Reading the interface between a minibinder and a response regulator

A glycine sits just past the end of a helix in our target, a DNA-binding response regulator of the NarL/FixJ family from Armatimonas. Having no side chain, it leaves its backbone open to a partner. The rest of the site mixes nonpolar helix surfaces with serines, threonines and a few charges.

The target sequence: MIEPEALKQAPSACPLSPAMLRLLQDAVALGTTNNKLLASHRGCPEETIKSLFYRINLALGTKSRSEAIMKAISEKWIDIKSDQH

The starting binder, a helical minibinder of 92 residues: MEEELTEEEKEKIKKRQQQMKQVINFIKKFRKIVEKGKKKGKGKEKLEEILKKYLQLFSEYMRQNDETDDNFLFFVVAYKMLEKILKILEKS

Structure prediction before any mutation:
Amino acid sequence: MIEPEALKQAPSACPLSPAMLRLLQDAVALGTTNNKLLASHRGCPEETIKSLFYRINLALGTKSRSEAIMKAISEKWIDIKSDQH
Amino acid sequence: MEEELTEEEKEKIKKRQQQMKQVINFIKKFRKIVEKGKKKGKGKEKLEEILKKYLQLFSEYMRQNDETDDNFLFFVVAYKMLEKILKILEKS
């Protein structure tokens, strides 16, 4: 029997914007939550990265970037794939 | 303001992407071994015990550290992947 949870289960109601979700996916893909590296990858100021993580933590009720990423993975809002294929 | 990335910083990003890919691929190989060898008996129980030990160690590491540690996110990803493997073993 094929594992249906990955194919049929829609993500739960996600409180994060697309910009926030992309930031979390970038952090996983790059293996870092470093502001400078994420800002350069995204093409924005470091302060934008700081602000996005702050808002992510508020929306999720989390205290750290790692906690937010763990929650997003658990809720299946983001993927843990090396190349996204 | 902002300065562009140096060549060193570009290489660091590439290296970190490769390291994360290596972690994920290693654990995927382990998962395939577990799925192929879904055998009842002492091998399964020993694997469950080893996985629980590593999950506990990773959890302790993540409680003692934060995202300023360069390796922290590798542990987060590994933890979530190993947790899923343990659930597969417990189902069999």

That glycine is the target's Gly31, and the binder approaches it with its first and third helices. Each variant is compared with the parent sequence, meaning the best design up to that point. All structures and binding effects here are computed, not measured, and may be mistaken.

The binder's Lys84, in helix 3, has no lasting contact with the target. Which better describes the K84V variant: a stronger binder than the parent sequence, or a weaker one?

Prediction: A stronger binder, and K84V is carried forward. Valine finds no regular partner either, and the binder's Glu67 loses touch with the target's Arg65. The contacts do not explain the gain.

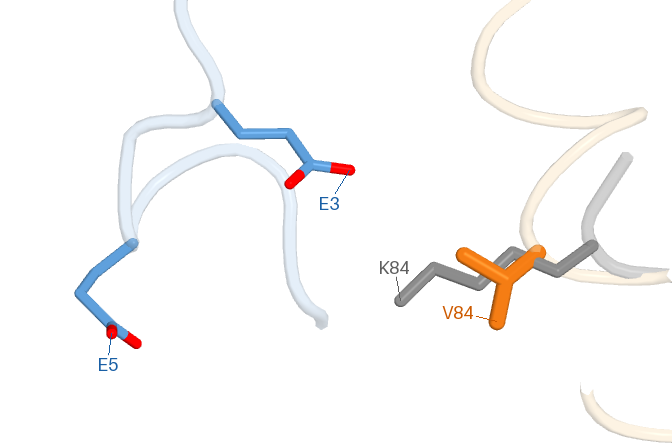
K84V, with the old side chain in gray, the new one in orange and the target's Glu3 and Glu5 in blue. Here and below, any dashes link polar atoms that lie close in one sampled model; some don't hold up in repeat predictions, and the text doesn't count them.

Val76, also in the binder's third helix, rests against the target's Met70. Good or bad for binding: V76W?

Prediction: Bad, so valine stays. The variant cannot be placed reliably on the target, leaving no new contacts to inspect. Tryptophan's double ring is probably too bulky for a space that accommodates valine.

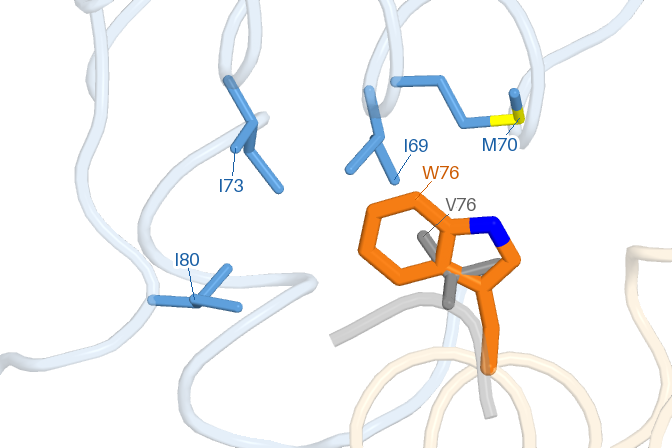
V76W beside the target's Ile69, Met70, Ile73 and Ile80.

Near the binder's C terminus, Lys91 makes no consistent contact with the target. Does the K91A variant retain less affinity than the parent sequence?

Prediction: No, it retains about the same, and is not adopted. Alanine is likewise unengaged, which plausibly explains the indifference. Elsewhere, the binder's Glu9 stops leaning on the target's Lys36, at no evident cost.

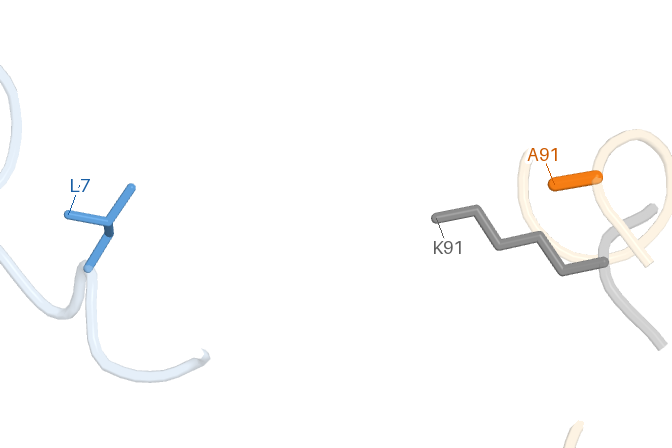
K91A shown with the target's Leu7.

In helix 1, the binder's Met20 lies against the target's Val28. Is the interaction likely to be reinforced by M20I?

Prediction: No, likely undermined severely, and methionine remains. No dependable bound arrangement emerges. Both residues are hydrophobic, but methionine is long and flexible while isoleucine branches next to the backbone, so reach and shape may be what this spot requires.

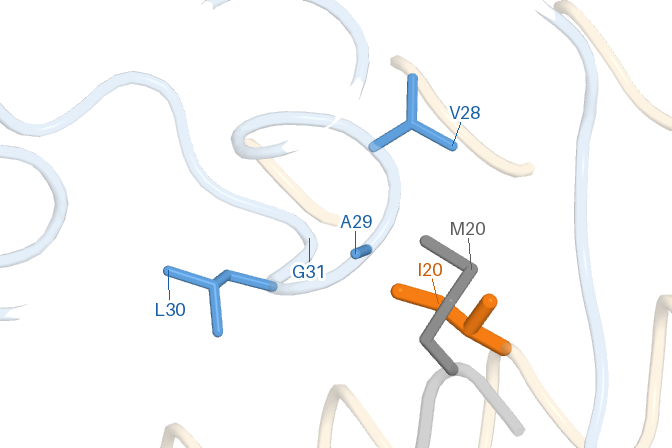
M20I with the target's Val28, Ala29, Leu30 and Gly31.

The ring of the binder's Phe72, in helix 3, meets the target's Ser66. How does the F72H substitution alter the interaction?

Prediction: It leaves the interaction essentially unaltered, and the parent sequence stands. Histidine keeps the contact and adds a hydrogen bond to that serine, while the binder's Arg16 loses one to the backbone of the target's Leu30. A new hydrogen bond need not bring a net gain, since both partners must give up water to form it.

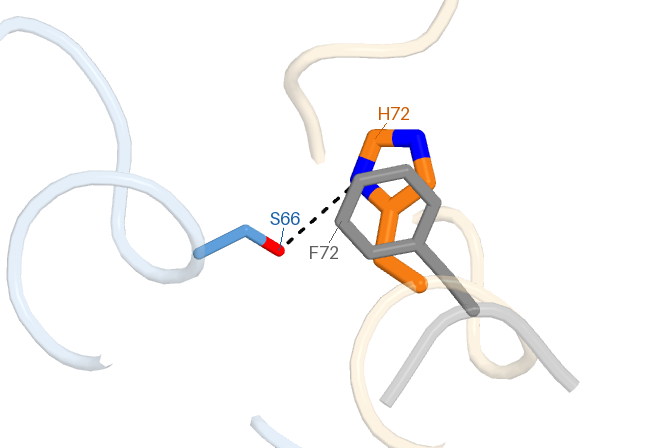
F72H next to the target's Ser66.

Next along helix 3, the binder's Leu73 touches the target's Gly31, Thr32 and Ile69. What does L73I do to binding?

Prediction: It enhances binding, and L73I joins the parent sequence. Isoleucine keeps the target's Gly31 and Thr32 and exchanges Ile69 for Ala27 and Val28. Its earlier branch may fit the surface around the glycine more closely.

Other contacts shift too. The binder's Glu67 now meets the target's Ser64 and Arg65, and the binder's Glu9 trades its salt bridge with the target's Lys36 for contact with neighboring Leu37, so the benefit may not be purely local.

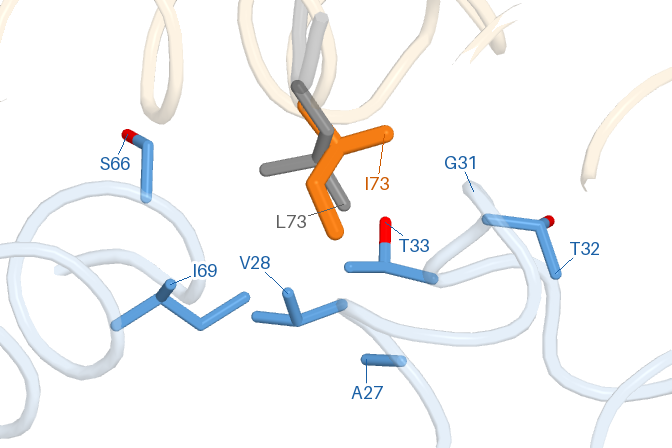
L73I among the target's Ala27, Val28, Gly31, Thr32 and Ile69.

Back in helix 1, the binder's Ile13 sits against the target's Leu30 and Leu37. Is the I13Y variant a stronger binder than the parent sequence, or a weaker one?

Prediction: Neither; it binds about equivalently, and isoleucine is kept. Of the two leucines, tyrosine touches only Leu37. The binder's Glu9 regains its salt bridge with the target's Lys36, but the binder's Glu3 comes near the like charge of the target's Glu46. Gains and losses may simply cancel.

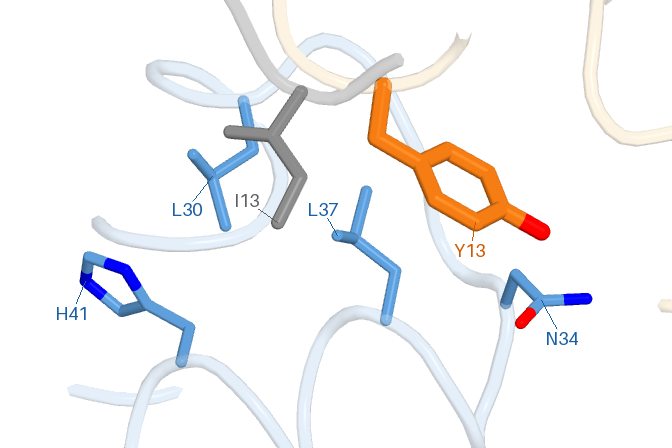
I13Y with the target's Leu30, Asn34, Leu37 and His41.

One turn along, the binder's Arg16 lies over the target's Gly31 and hydrogen-bonds to its backbone. Is R16K good or bad for binding?

Prediction: Bad, so arginine stays. Lysine touches the target's Gly31 and Thr32 but makes no backbone hydrogen bond. Because the positive charge is preserved, the loss suggests that the reach and geometry of arginine's guanidinium group matter here.

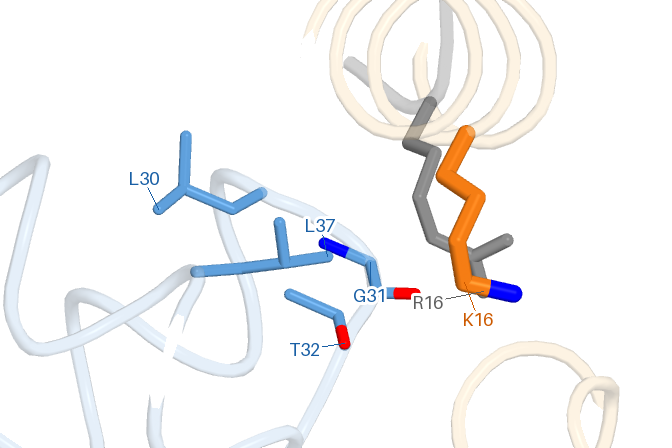
R16K near the target's Leu30, Gly31, Thr32 and Leu37.

The adjacent binder residue, Gln17, leans on the target's Leu30. Does the Q17L variant retain less affinity than the parent sequence?

Prediction: Yes, far less, and it is set aside. Pairing leucine with leucine sounds attractive, yet the variant has no trustworthy placement on the target. Glutamine's polar amide may suit this helix end better than a branched hydrocarbon, though there are no new contacts to confirm it.

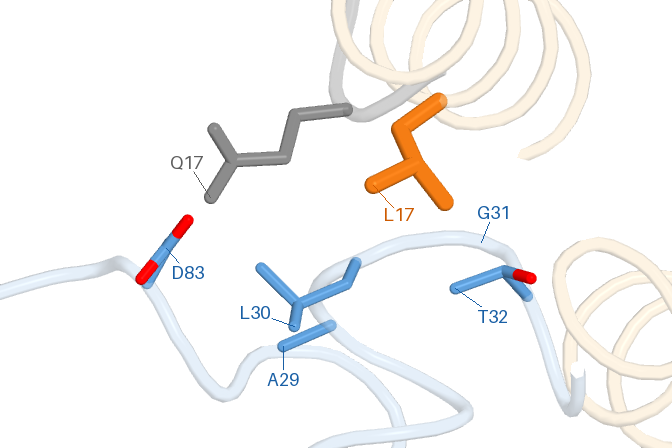
Q17L, laid onto the earlier design's pose, with the target's Ala29, Leu30, Gly31, Thr32 and Asp83.

In the loop before helix 3, the binder's Glu67 touches the target's Ser64 and Arg65 and hydrogen-bonds to that arginine's backbone. Is E67Q likely to reinforce the interaction?

Prediction: Yes, it is likely reinforced, and E67Q is carried forward. Glutamine itself holds no persistent contact. However, the binder's Asp70 gains a hydrogen bond to the target's Thr33, and the binder's Ile24 reaches the target's Ser82. Releasing one loop contact may let the rest of the interface settle more favorably.

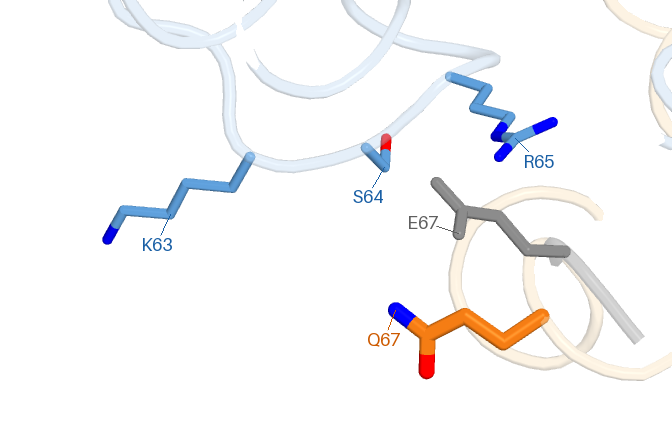
E67Q alongside the target's Lys63, Ser64 and Arg65.

In the same loop, the binder's Asp66 hydrogen-bonds to the target's Ser64 and Ser66, including the latter's backbone. How does D66A alter the interaction between binder and target?

Prediction: The interaction is diminished, and aspartate is retained. Alanine only grazes the target's Ser66, and the binder's Asp70 also loses its hydrogen bonds to the target's Thr33. A carboxylate suits the hydroxyls and free backbone amides at the start of a helix, and a methyl group presumably cannot replace that anchor.

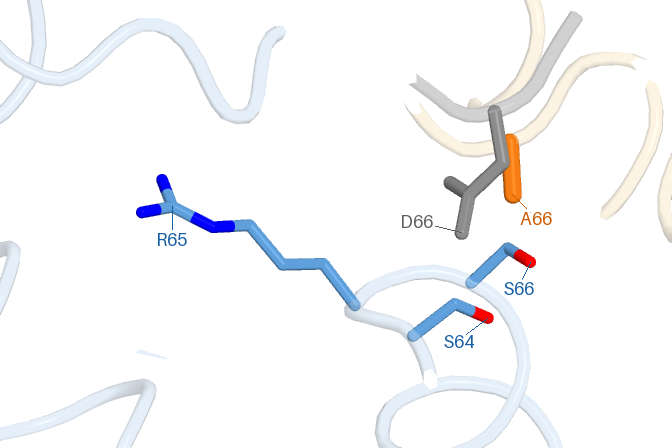
D66A with the target's Ser64, Arg65 and Ser66.

Early in helix 1, the binder's Glu9 currently touches the target's Lys36 and Leu37, forming a salt bridge with the lysine. What does E9H do to binding?

Prediction: It enhances binding, so E9H enters the parent sequence. Histidine gives up the salt bridge and settles against the target's Leu37 and Ser40, while the binder's Gln17 gains a backbone-to-backbone hydrogen bond with the target's Leu30. Exposed salt bridges are often worth little, and the ring's fit and the new bond may outweigh both that loss and some lost packing elsewhere.

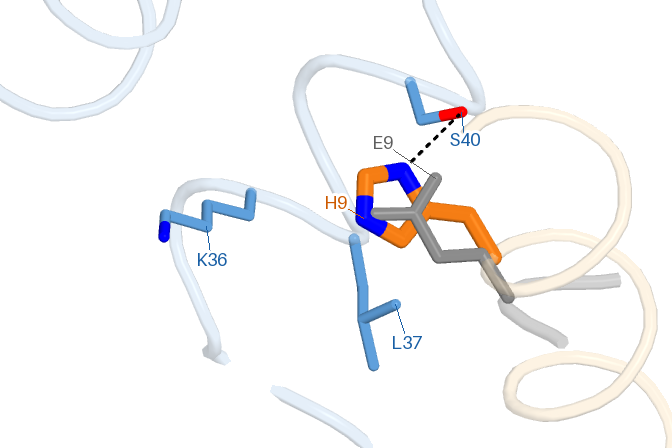
E9H beside the target's Lys36, Leu37 and Ser40.

In this parent sequence, the binder's Ile73 contacts the target's Gly31 and Ile69. Which better describes the I73F variant: a stronger binder, or a weaker one?

Prediction: A much weaker one, and it is dropped. Its position on the target becomes uncertain. Since leucine and isoleucine are both accommodated, the likely problem is a rigid aromatic ring too large for such a close approach to the target's backbone.

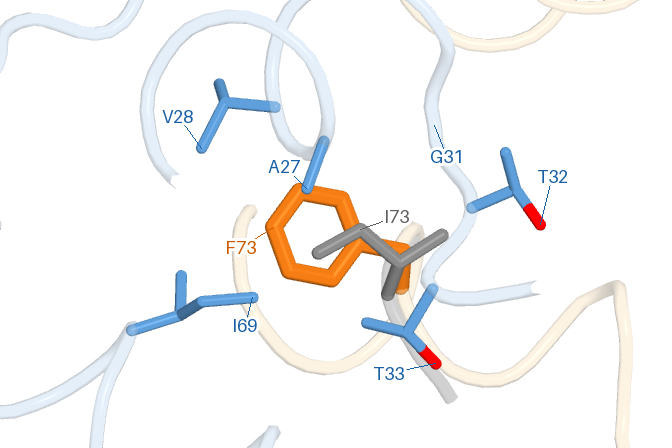
I73F amid the target's Ala27, Val28, Gly31, Thr32, Thr33 and Ile69.

Return to the binder's Arg16, still touching the target's Gly31 and bonded to its backbone. Good or bad for binding: R16A?

Prediction: Very bad, so arginine again stays. No convincing complex is obtained. Lysine lost the hydrogen bond but kept contact, whereas alanine is probably too short for either. The steeper fall suggests that the long, charged side chain contributes something beyond that bond.

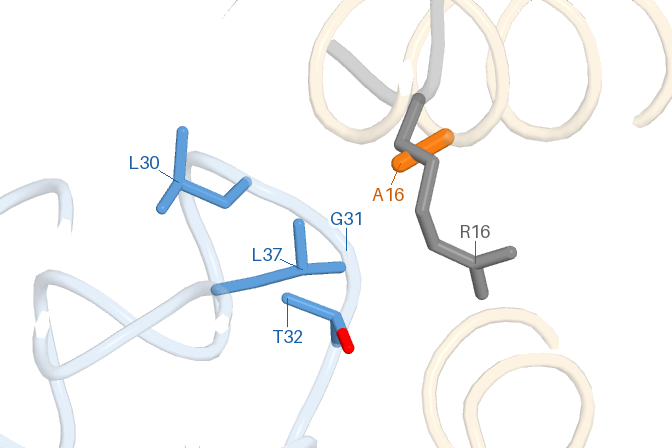
R16A with the target's Leu30, Gly31, Thr32 and Leu37.

From helix 3, the binder's Lys80 stretches along the target's Met70, Ile73 and Ser74, hydrogen-bonding to the serine. Does the K80A variant retain less affinity than the parent sequence?

Prediction: Yes, it retains less, and lysine is kept. Alanine still touches the target's Met70 and Ile73 but loses Ser74 entirely, and the backbone bond between the binder's Gln17 and the target's Leu30 disappears. Lysine seems to serve twice here, with its hydrocarbon stem against nonpolar residues and its amine at a hydroxyl.

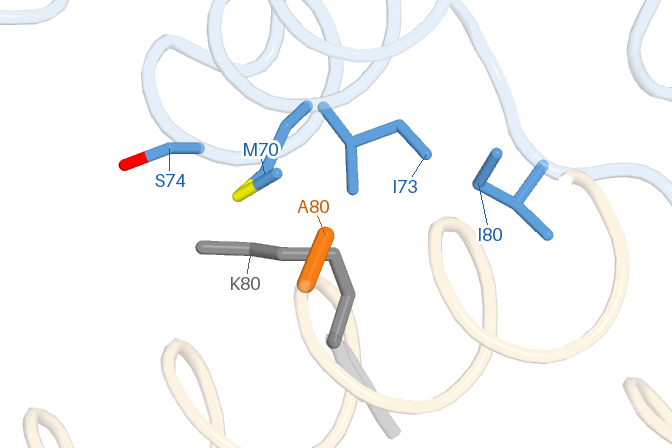
K80A near the target's Met70, Ile73, Ser74 and Ile80.

Consider again the binder's Ile73, set against the target's Gly31 and Ile69. Is the interaction likely to be reinforced by I73K?

Prediction: No, likely undermined greatly, and isoleucine stays. The variant finds no well-defined way to sit on the target. Lysine would probably bury a charge in a largely nonpolar spot, with no acidic partner to compensate for the water it sheds.

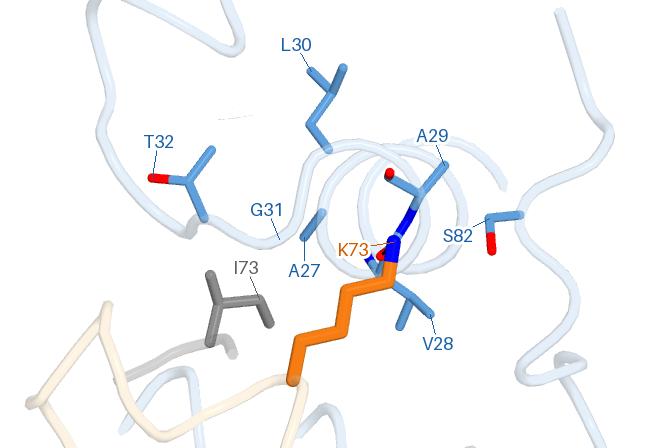
I73K with the target's stretch from Ala27 to Thr32, and its Ser82.

The binder's Ile24, in helix 1, rests on the target's Ile80. How does the I24L substitution alter the interaction?

Prediction: The interaction is diminished, and the parent sequence stands. Leucine touches the target's Ser82 instead. The binder's Val77 also loses the target's Ile80, and the binder's Gln17 loses its backbone bond to the target's Leu30. Moving a methyl branch appears sufficient to loosen this hydrophobic cluster.

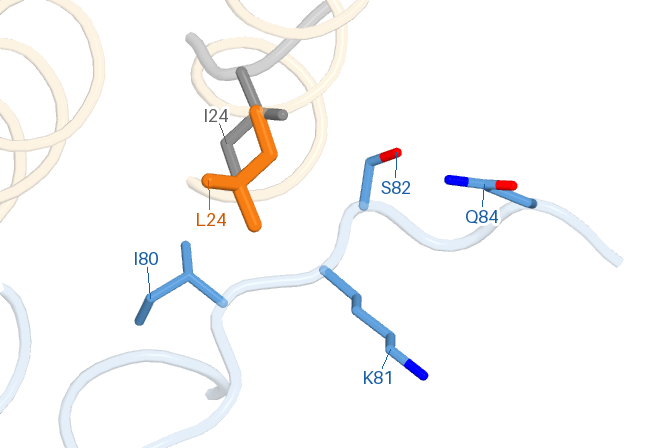
I24L beside the target's Ile80, Lys81, Ser82 and Gln84.

The best design overall is E9H+E67Q+L73I+K84V. It is predicted to bind far better than the starting design, with a confidently modelled interface.

Its sequence: MEEELTEEHKEKIKKRQQQMKQVINFIKKFRKIVEKGKKKGKGKEKLEEILKKYLQLFSEYMRQNDQTDDNFIFFVVAYKMLEVILKILEKS

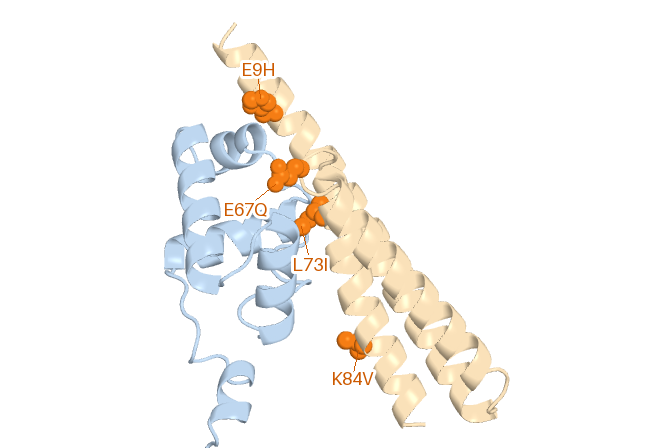
The whole final complex, with the target in pale blue, the binder in pale orange and the side chains of E9H+E67Q+L73I+K84V as orange spheres.

What, then, does this target want? Around its Gly31, the predictions favor precise shapes: isoleucine at binder position 73, arginine at 16 to bond with the glycine's backbone, methionine at 20 against the target's Val28, and glutamine at 17 beside the target's Leu30. Further out, they favor the binder's Ile24 against the target's Ile80, and its compact Val76 against the target's Met70.

Among polar contacts, they favor the binder's Asp66 for the target's Ser64 and Ser66, and the binder's Lys80 for the target's Ser74. On the binder, histidine at 9 and glutamine at 67 are preferred to glutamate, and valine at 84 is preferred to lysine for unclear reasons. Binder positions 13, 72 and 91 tolerate the substitutions tried.

The predictions argue against a large ring at binder positions 73 or 76, lysine at 73, leucine at 17, and shortening the hydrogen-bonding side chains at 16, 66 and 80. At 20 and 24, they warn against assuming that one hydrophobic side chain can stand in for another of similar size.